# Fitting a nanobody to a DUF3892 domain

An exposed strand offers backbone hydrogen bonds to any partner that can line up beside it, but that partner must also accommodate the surrounding side chains. On this target, a DUF3892 domain-containing protein from Micromonosporaceae, those were a mixture of acidic, basic and aromatic groups. All structures and binding outcomes here were computed, not measured.

Target sequence: MSVTTRQDQMVDPTPATDKKNVESAVVEGRTLELRVGNINGVQHVWTRLTEPKPGDVIWIERTTDGGAHWKAFGKRTITAGGRNYTDALRTDPSDQVRMRAHTDLKDGDAYQTAPF

Starting nanobody: DVQLVESGGGLVQPGGSLRLSCAASGRIFSTYNMGWFRQAPGKEREFIGAINRDTGKKYYALSEYGRFTISRDNSKNTLYLQMNSLRPEDTAVYYCAATRDSSMSFSDVYDYWGQGTLVTVSS

Modelled complex:
């Protein structure tokens, strides 16, 4: 297992392998997704929003204390033709480290997934 | 002081509907963000959704349950949770809560909690 990715370091998930959704939901015509994949042999997660509208905001939240506190990472306002996913954070085998996907829709409500 | 009072819980068959109410003091209702949480036996308290007091923007946990809708009636200082197509896994105690914090999904930032109302979904 590579440990070169630090806990707070975000990386571009575009080249990740074995990508899949671990959580997803349709919200106001978009699909909010918590994505997982492998980057240099290390599992990472990130937020994606499919069918977005310009102005929709996405980010990922992480807890390191079993859900008592959550910190936001990788906030991105989606532009027309722009990237619809955040950068990725590495996962951790501890059940104290969990992630969840977030969106705040420009002309709609805000949503979060269940944590992974 | 009793600031928040939930009502409307009960026994319902799968596929049924319930509307939960949370009556709040005028001071709490007018100055706090308000939200709904639930806790099933042996599980952690789970965020359902909340309304930002100032903007009216709603914040929902994963909408795979797209069956739950939050609303409010400002004339009655009351928050609602409409629950449709109920399933046995929705069985829990449902709590109304209030916070001034913008991080409305975090239960530990909530200053006021109701007593809870039990919803049982059983075939």
């Amino acid at each position: 297992m590579s440990v070169t990715t630090r806990q707070d370091q975000m990386v571009d998930p575009t080249p990740a392998t074995d990508k899949k959704n671990v959580e997803s939901a349709v919200v106001e015509g978009r699909t909010l997704e918590l994505r997982v994949g492998n980057i240099n042999g290390v599992q990472h997660v990130w937020t994606r929003l499919t069918e977005p509208k310009p102005g929709d905001v996405i980010w990922i939240e992480r807890t390191t204390d079993g859900g008592a506190h959550w910190k936001a990472f990788g906030k991105r306002t989606i532009t027309a033709g722009g990237r619809n996913y955040t950068d990725a954070l590495r996962t951790d085998p501890s059940d104290q480290v969990r992630m969840r996907a977030h969106t705040d829709l420009k002309d709609g409500d805000a949503y979060q997934t269940a944590p992974f | 002081d009793v600031q928040l009072v939930e009502s409307g819980g009960g026994l319902v068959q799968p596929g049924g509907s319930l509307r939960l109410s949370c009556a709040a003091s005028g001071r709490i209702f007018s100055t706090y963000n308000m939200g709904w949480f639930r806790q099933a036996p042996g599980k952690e308290r789970e965020f359902i959704g909340a309304i930002n007091r100032d903007t009216g923007k709603k914040y929902y946990a994963l909408s795979e349950y797209g069956r739950f809708t939050i609303s409010r009636d400002n004339s009655k200082n009351t928050l609602y949770l409409q629950m449709n197509s109920l399933r046995p896994e929705d069985t829990a105690v449902y709590y109304c809560a209030a916070t001034r914090d913008s991080s409305m999904s975090f239960s530990d930032v909530y200053d006021y909690w109701g007593q809870g109302t039990l919803v049982t979904v059983s075939s």

Numbering runs sequentially along each chain, not by an antibody scheme, and residues belong to the nanobody unless marked as the target's.

In the starting model, K58, Y60 and L62 paired their backbones with target A110 and Q112. K57, in CDR2, formed a salt bridge with target D104, while F106, in CDR3, rested against target E61 and W70. This design was the first reference, the running best against which each trial was compared.

## Trial 1: K57L, K58H and F106N

Together, K57L, K58H and F106N made predicted binding far weaker. The variant could not be placed reliably, so its contacts were unknown. Leucine cannot reproduce the K57 salt bridge, a plausible cost, although the other edits may have contributed.

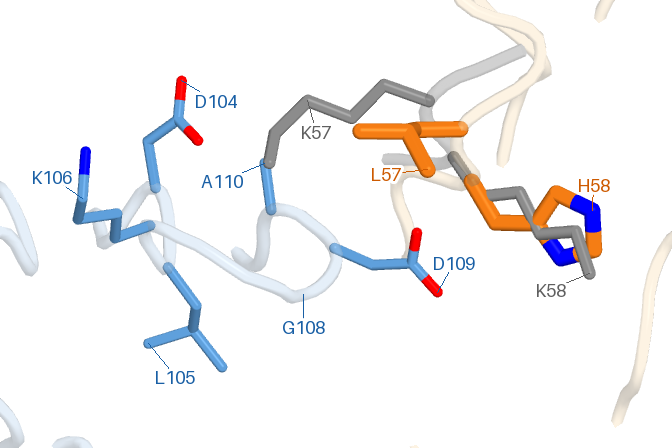
K57L and K58H laid onto the earlier pose near target D104 and D109, with old side chains gray, new ones orange and target residues blue. In every panel, a dashed line is a polar contact in that particular model; some don't hold up in repeat predictions, and the text doesn't count them.

## Trial 2: V109P

V109P made the nanobody more likely to bind, by the model, and was carried into the reference. Valine at this CDR3 position had no steady partner, whereas proline lay against target H69. F106 lost its contacts with target E61 and W70. Proline may have helped through ring packing, by stiffening the loop, or both.

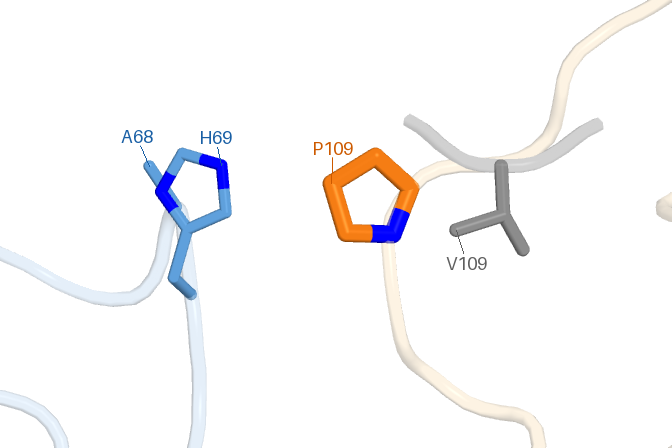
V109P beside target A68 and H69.

## Trial 3: I28T

I28T was predicted to be tolerated, and the reference stayed unchanged. Neither side chain at this CDR1 position engaged the target steadily. A new contact between L62 and target L32 brought no evident benefit.

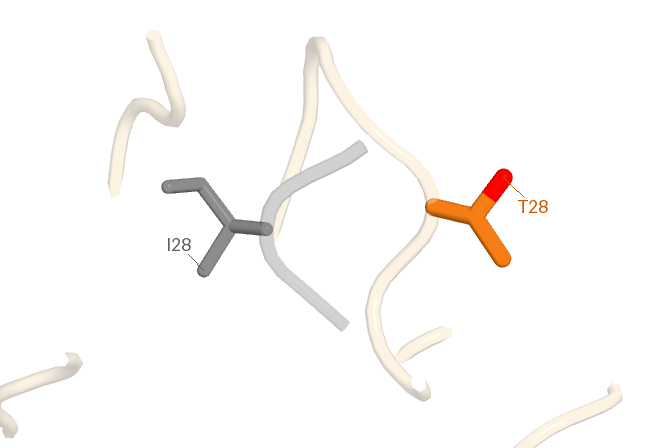
I28T, with the old binder laid onto the new pose and no target residue close enough to draw.

## Trial 4: S102D, D108S and P109G

Predicted binding was weaker with S102D, D108S and P109G. Position 102 remained unengaged, S108 only grazed target A68 and H69, and glycine lost proline's packing against target H69. Renewed contacts from Y59 and F106 did not compensate. A looser loop could explain this, but the edits were not separated.

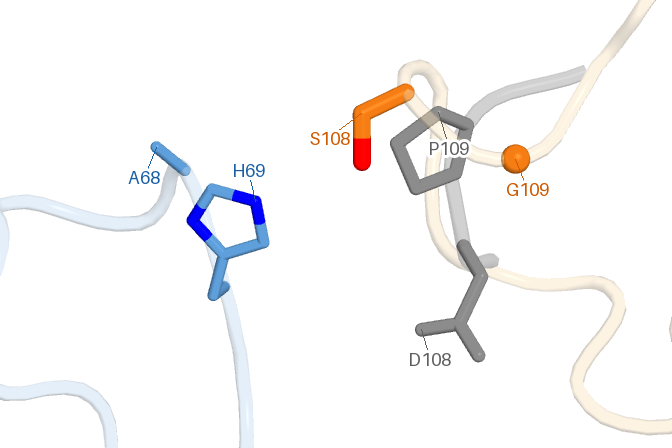
D108S and P109G near target A68 and H69, with the old binder laid onto the new pose.

## Trial 5: K58R

K58R left predicted binding about the same and was not kept. Arginine lost a hydrogen bond to target D109 but still lay against it, and retained the backbone pairing with target A110. That pairing needs no particular side chain, which may explain the tolerance.

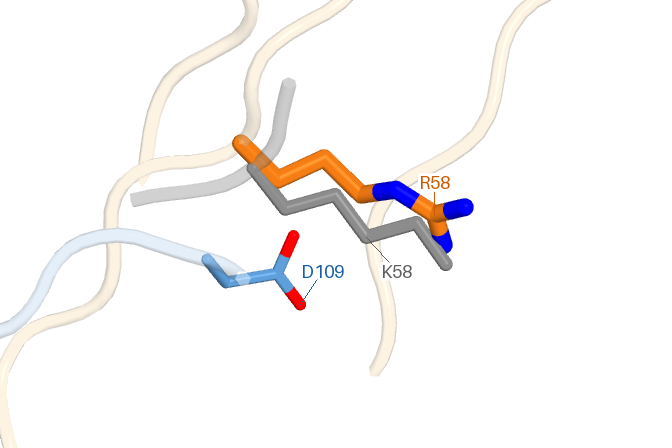
K58R next to target D109.

## Trial 6: D108G

D108G was predicted to be neutral and was not adopted. Aspartate had only brushed target W70, and glycine made no steady contact, so there was apparently little to lose.

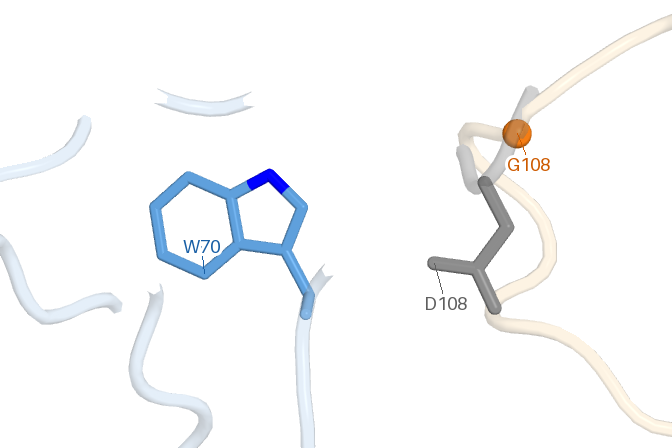
D108G near target W70.

## Trial 7: Y59W

With Y59W, the nanobody was about as likely to bind, by the model, and the reference kept tyrosine. Tyrosine had touched target A110. The larger ring also reached target W59, H102 and Q112, hydrogen bonding to the last, but these extra contacts did not translate into an advantage.

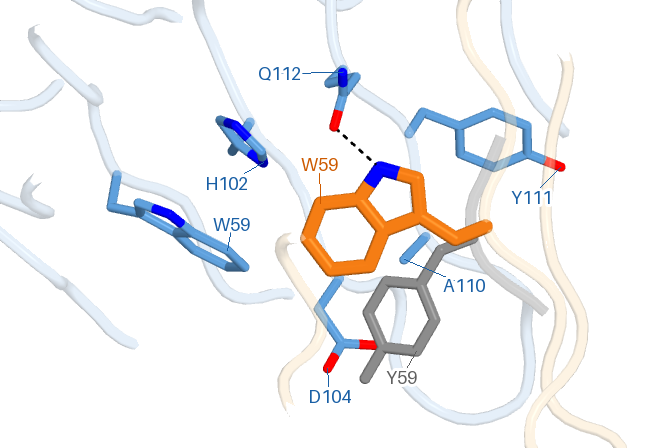
Y59W among target W59, H102, A110 and Q112.

## Trial 8: S105P

S105P made little difference to predicted binding and was set aside. Serine had skimmed target E61, R100, H102 and Q112, while proline had no steady partner. Such glancing contacts probably contributed little.

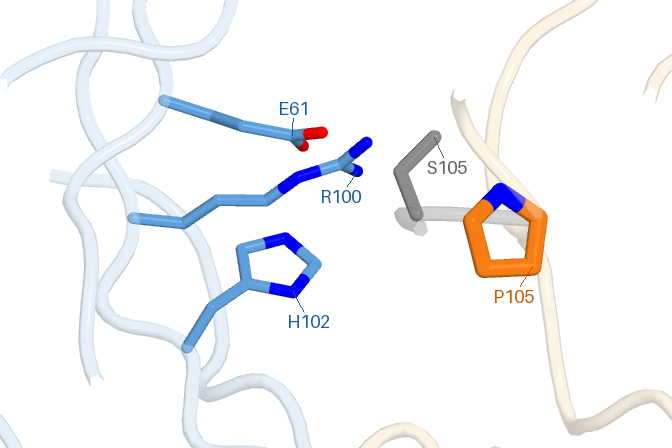
S105P near target E61, R100 and H102.

## Trial 9: Y59N, S105D and S107T

Y59N, S105D and S107T were predicted to be tolerated together, without displacing the reference. N59 gained hydrogen bonds to target H102 and Q112, and salt bridges linked D105 to target K75 and E44 to target R98. Position 107 lost its hydrogen bond to target R100, and L62 its contact with target V27. Gains and losses may have cancelled.

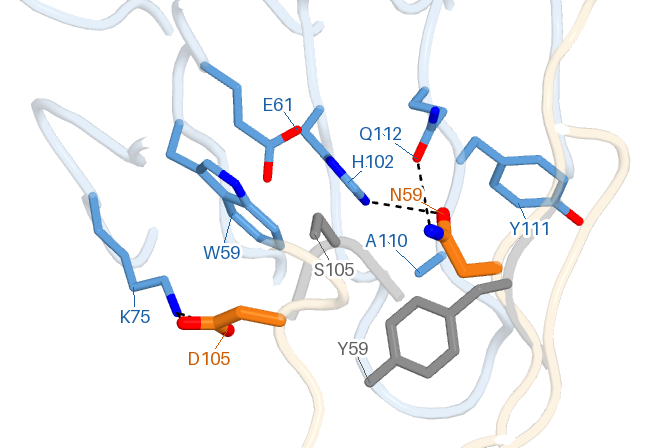
Y59N and S105D with target K75, H102, A110 and Q112.

## Trial 10: M104N

Predicted binding held steady with M104N, which was not retained. Methionine had leaned on target W59, whereas asparagine only grazed target E61 and A72. That hydrophobic contact from CDR3 appeared dispensable.

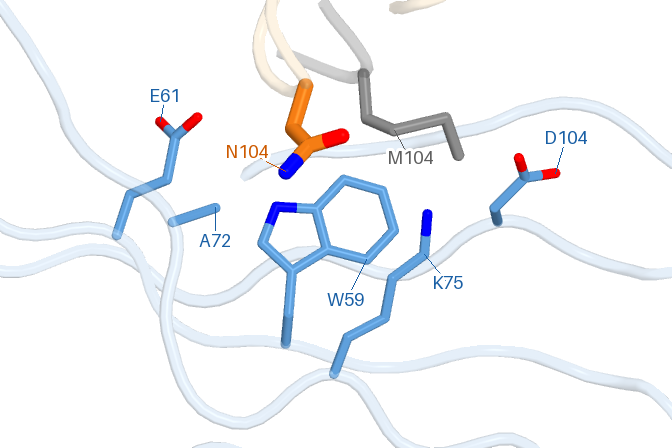
M104N near target W59, E61 and A72.

## Trial 11: T31S, D108S and P109L

The combination of T31S, D108S and P109L was predicted to be damaging. Position 31 remained unengaged, S108 made only light contacts, and leucine lost the packing against target H69. New hydrogen bonds from S105 to target R100 and Q112 did not make up the difference. Hydrophobicity seemed a poor substitute for proline's shape, although D108S was also present, as in trial 4.

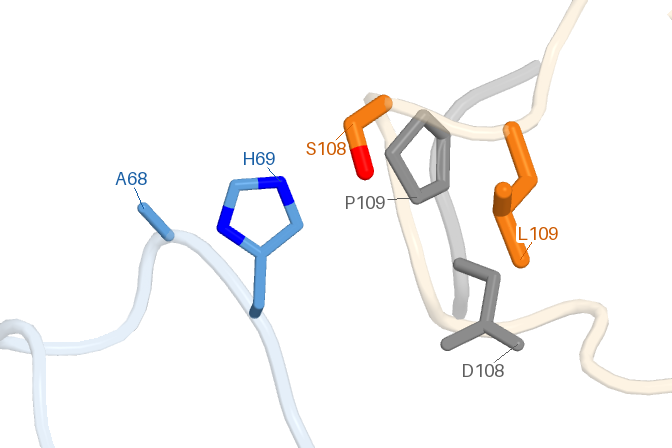
D108S and P109L near target A68 and H69, with the old binder laid onto the new pose.

## Trial 12: K57H

K57H alone made the nanobody far less likely to bind, by the model. No dependable pose emerged. Lysine had paired with target D104, lain against target D109 and hydrogen bonded to the backbone of target L105 and G108. Histidine, shorter and mostly uncharged, probably could not satisfy this cluster of oxygen atoms, a limitation shared by leucine in trial 1.

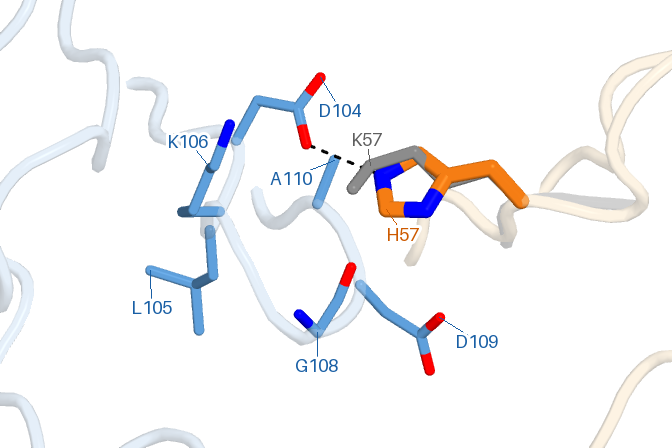
K57H beside target D104, L105, G108 and D109.

## Trial 13: K58R, D108E and P109N

Predicted binding was much weaker after K58R, D108E and P109N. The model found no convincing arrangement, leaving no new contacts to interpret. Because K58R alone had been tolerated, suspicion fell on the lost proline, the longer acid at 108, or the combination.

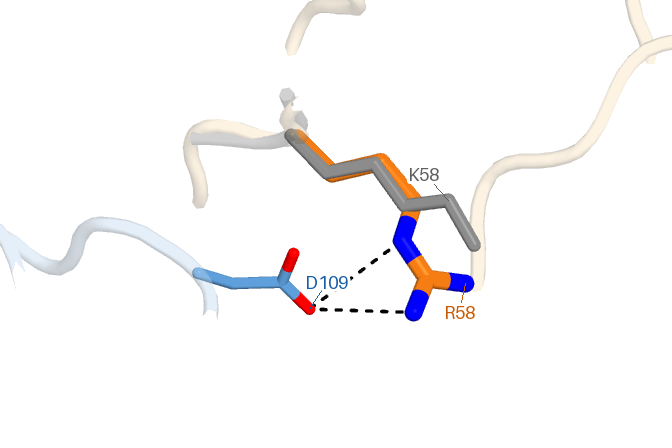
K58R beside target D109.

## Trial 14: D101R, M104E and F106M

D101R, M104E and F106M were predicted to be highly advantageous together, and all three joined V109P in the reference. Position 104 left target W59 to lie against target K71 and hydrogen bond to the backbone of target A72. Positions 101 and 106 had no steady contacts before or after. Elsewhere, S105 gained a hydrogen bond to target R100, and Y59 met target H102.

Glutamate plausibly suited the positive charge of target K71, but no variant isolated its contribution, and the other edits may have reshaped the loop.

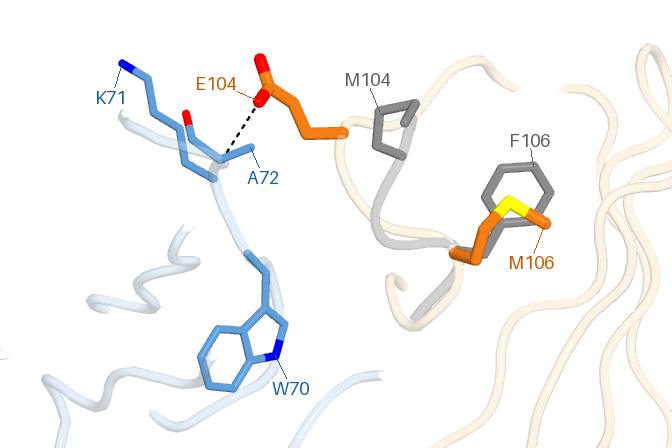
M104E and F106M near target W70, K71 and A72, with the old binder laid onto the new pose.

## Trial 15: Y59H, S107T and D108E

With Y59H, S107T and D108E, the nanobody was less likely to bind, by the model. H59 kept contact with target A110 but lost target H102, while T107 preserved the hydrogen bond to target R100. In the reference, D108 now lay against target H69 and bonded to the backbone of target W70, whereas glutamate merely brushed them. E104 also lost both its partners, so the cost may have been spread across several positions.

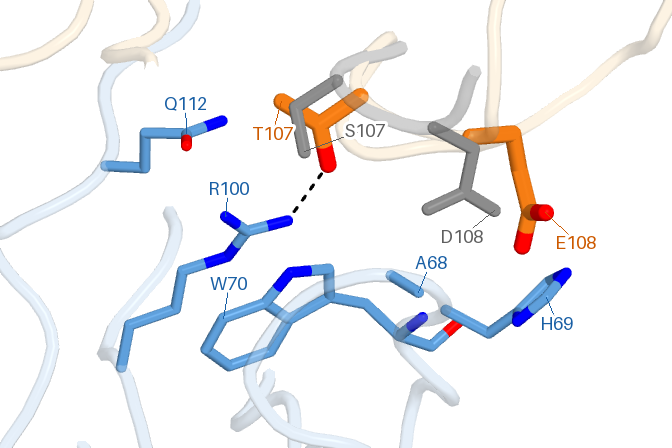
S107T and D108E near target H69, W70 and R100.

## Trial 16: S107F

S107F was predicted to be severely damaging. Phenylalanine traded serine's hydrogen bond to target R100 for packing against target H102 and Q112. Meanwhile, Y59, Y60 and E104 lost contact with target H102, D109 and K71, respectively. Since trial 9 had lost the same hydrogen bond without net harm, disruption by the bulky ring seemed the likelier cause.

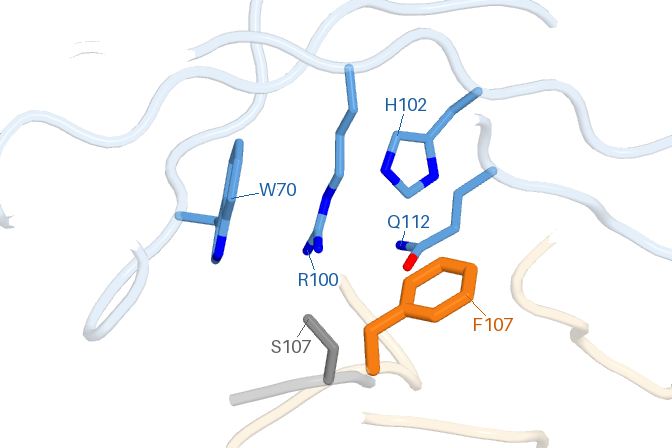
S107F among target W70, R100, H102 and Q112.

## Trial 17: D108G

D108G again left predicted binding essentially unchanged and was not kept. This time, glycine gave up both packing against target H69 and a hydrogen bond to the backbone of target W70. The contacts did not explain why this cost so little.

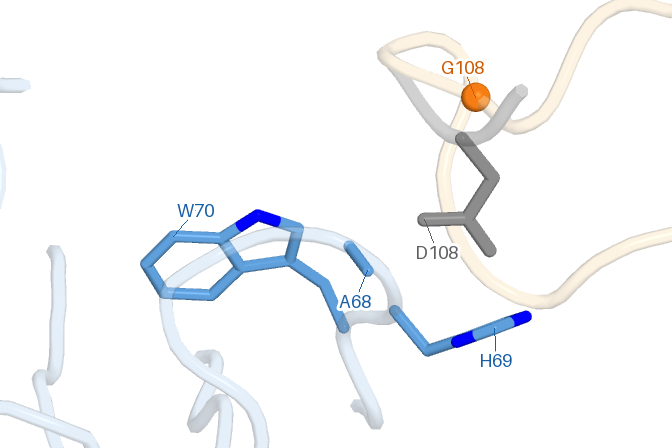
D108G beside target A68, H69 and W70.

## The design with D101R, M104E, F106M and V109P

The best design came from trial 14. It carried four edits, all in CDR3, and had a confidently modelled interface and far stronger predicted binding than the start.

Final nanobody: DVQLVESGGGLVQPGGSLRLSCAASGRIFSTYNMGWFRQAPGKEREFIGAINRDTGKKYYALSEYGRFTISRDNSKNTLYLQMNSLRPEDTAVYYCAATRRSSESMSDPYDYWGQGTLVTVSS

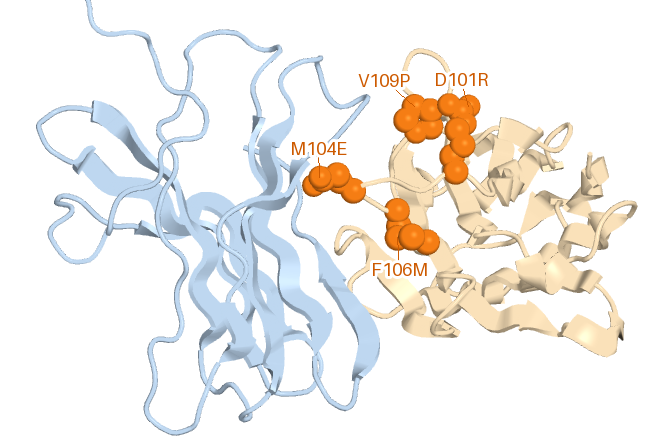
The final complex, with the target pale blue, the binder pale orange and the side chains changed by D101R, M104E, F106M and V109P as orange spheres.

## What this target wants from a binder

The predictions favored backbone pairing from positions 58, 60 and 62 to target A110 and Q112, with a long, positive side chain, lysine, at 57 facing target D104. Position 58 also accepted arginine, and 59 tryptophan.

In CDR3, they favored proline at 109 against target H69 and a small polar residue at 107 near target R100. Glutamate at 104, beside target K71 and A72, was favored in company with R101 and M106. Position 108 needed no side chain.

The predictions argued against a shorter, uncharged residue at 57 and a bulky aromatic at 107. They also discouraged replacing P109, though that evidence came partly from combined edits. Extra contacts alone were an unreliable guide to stronger predicted binding.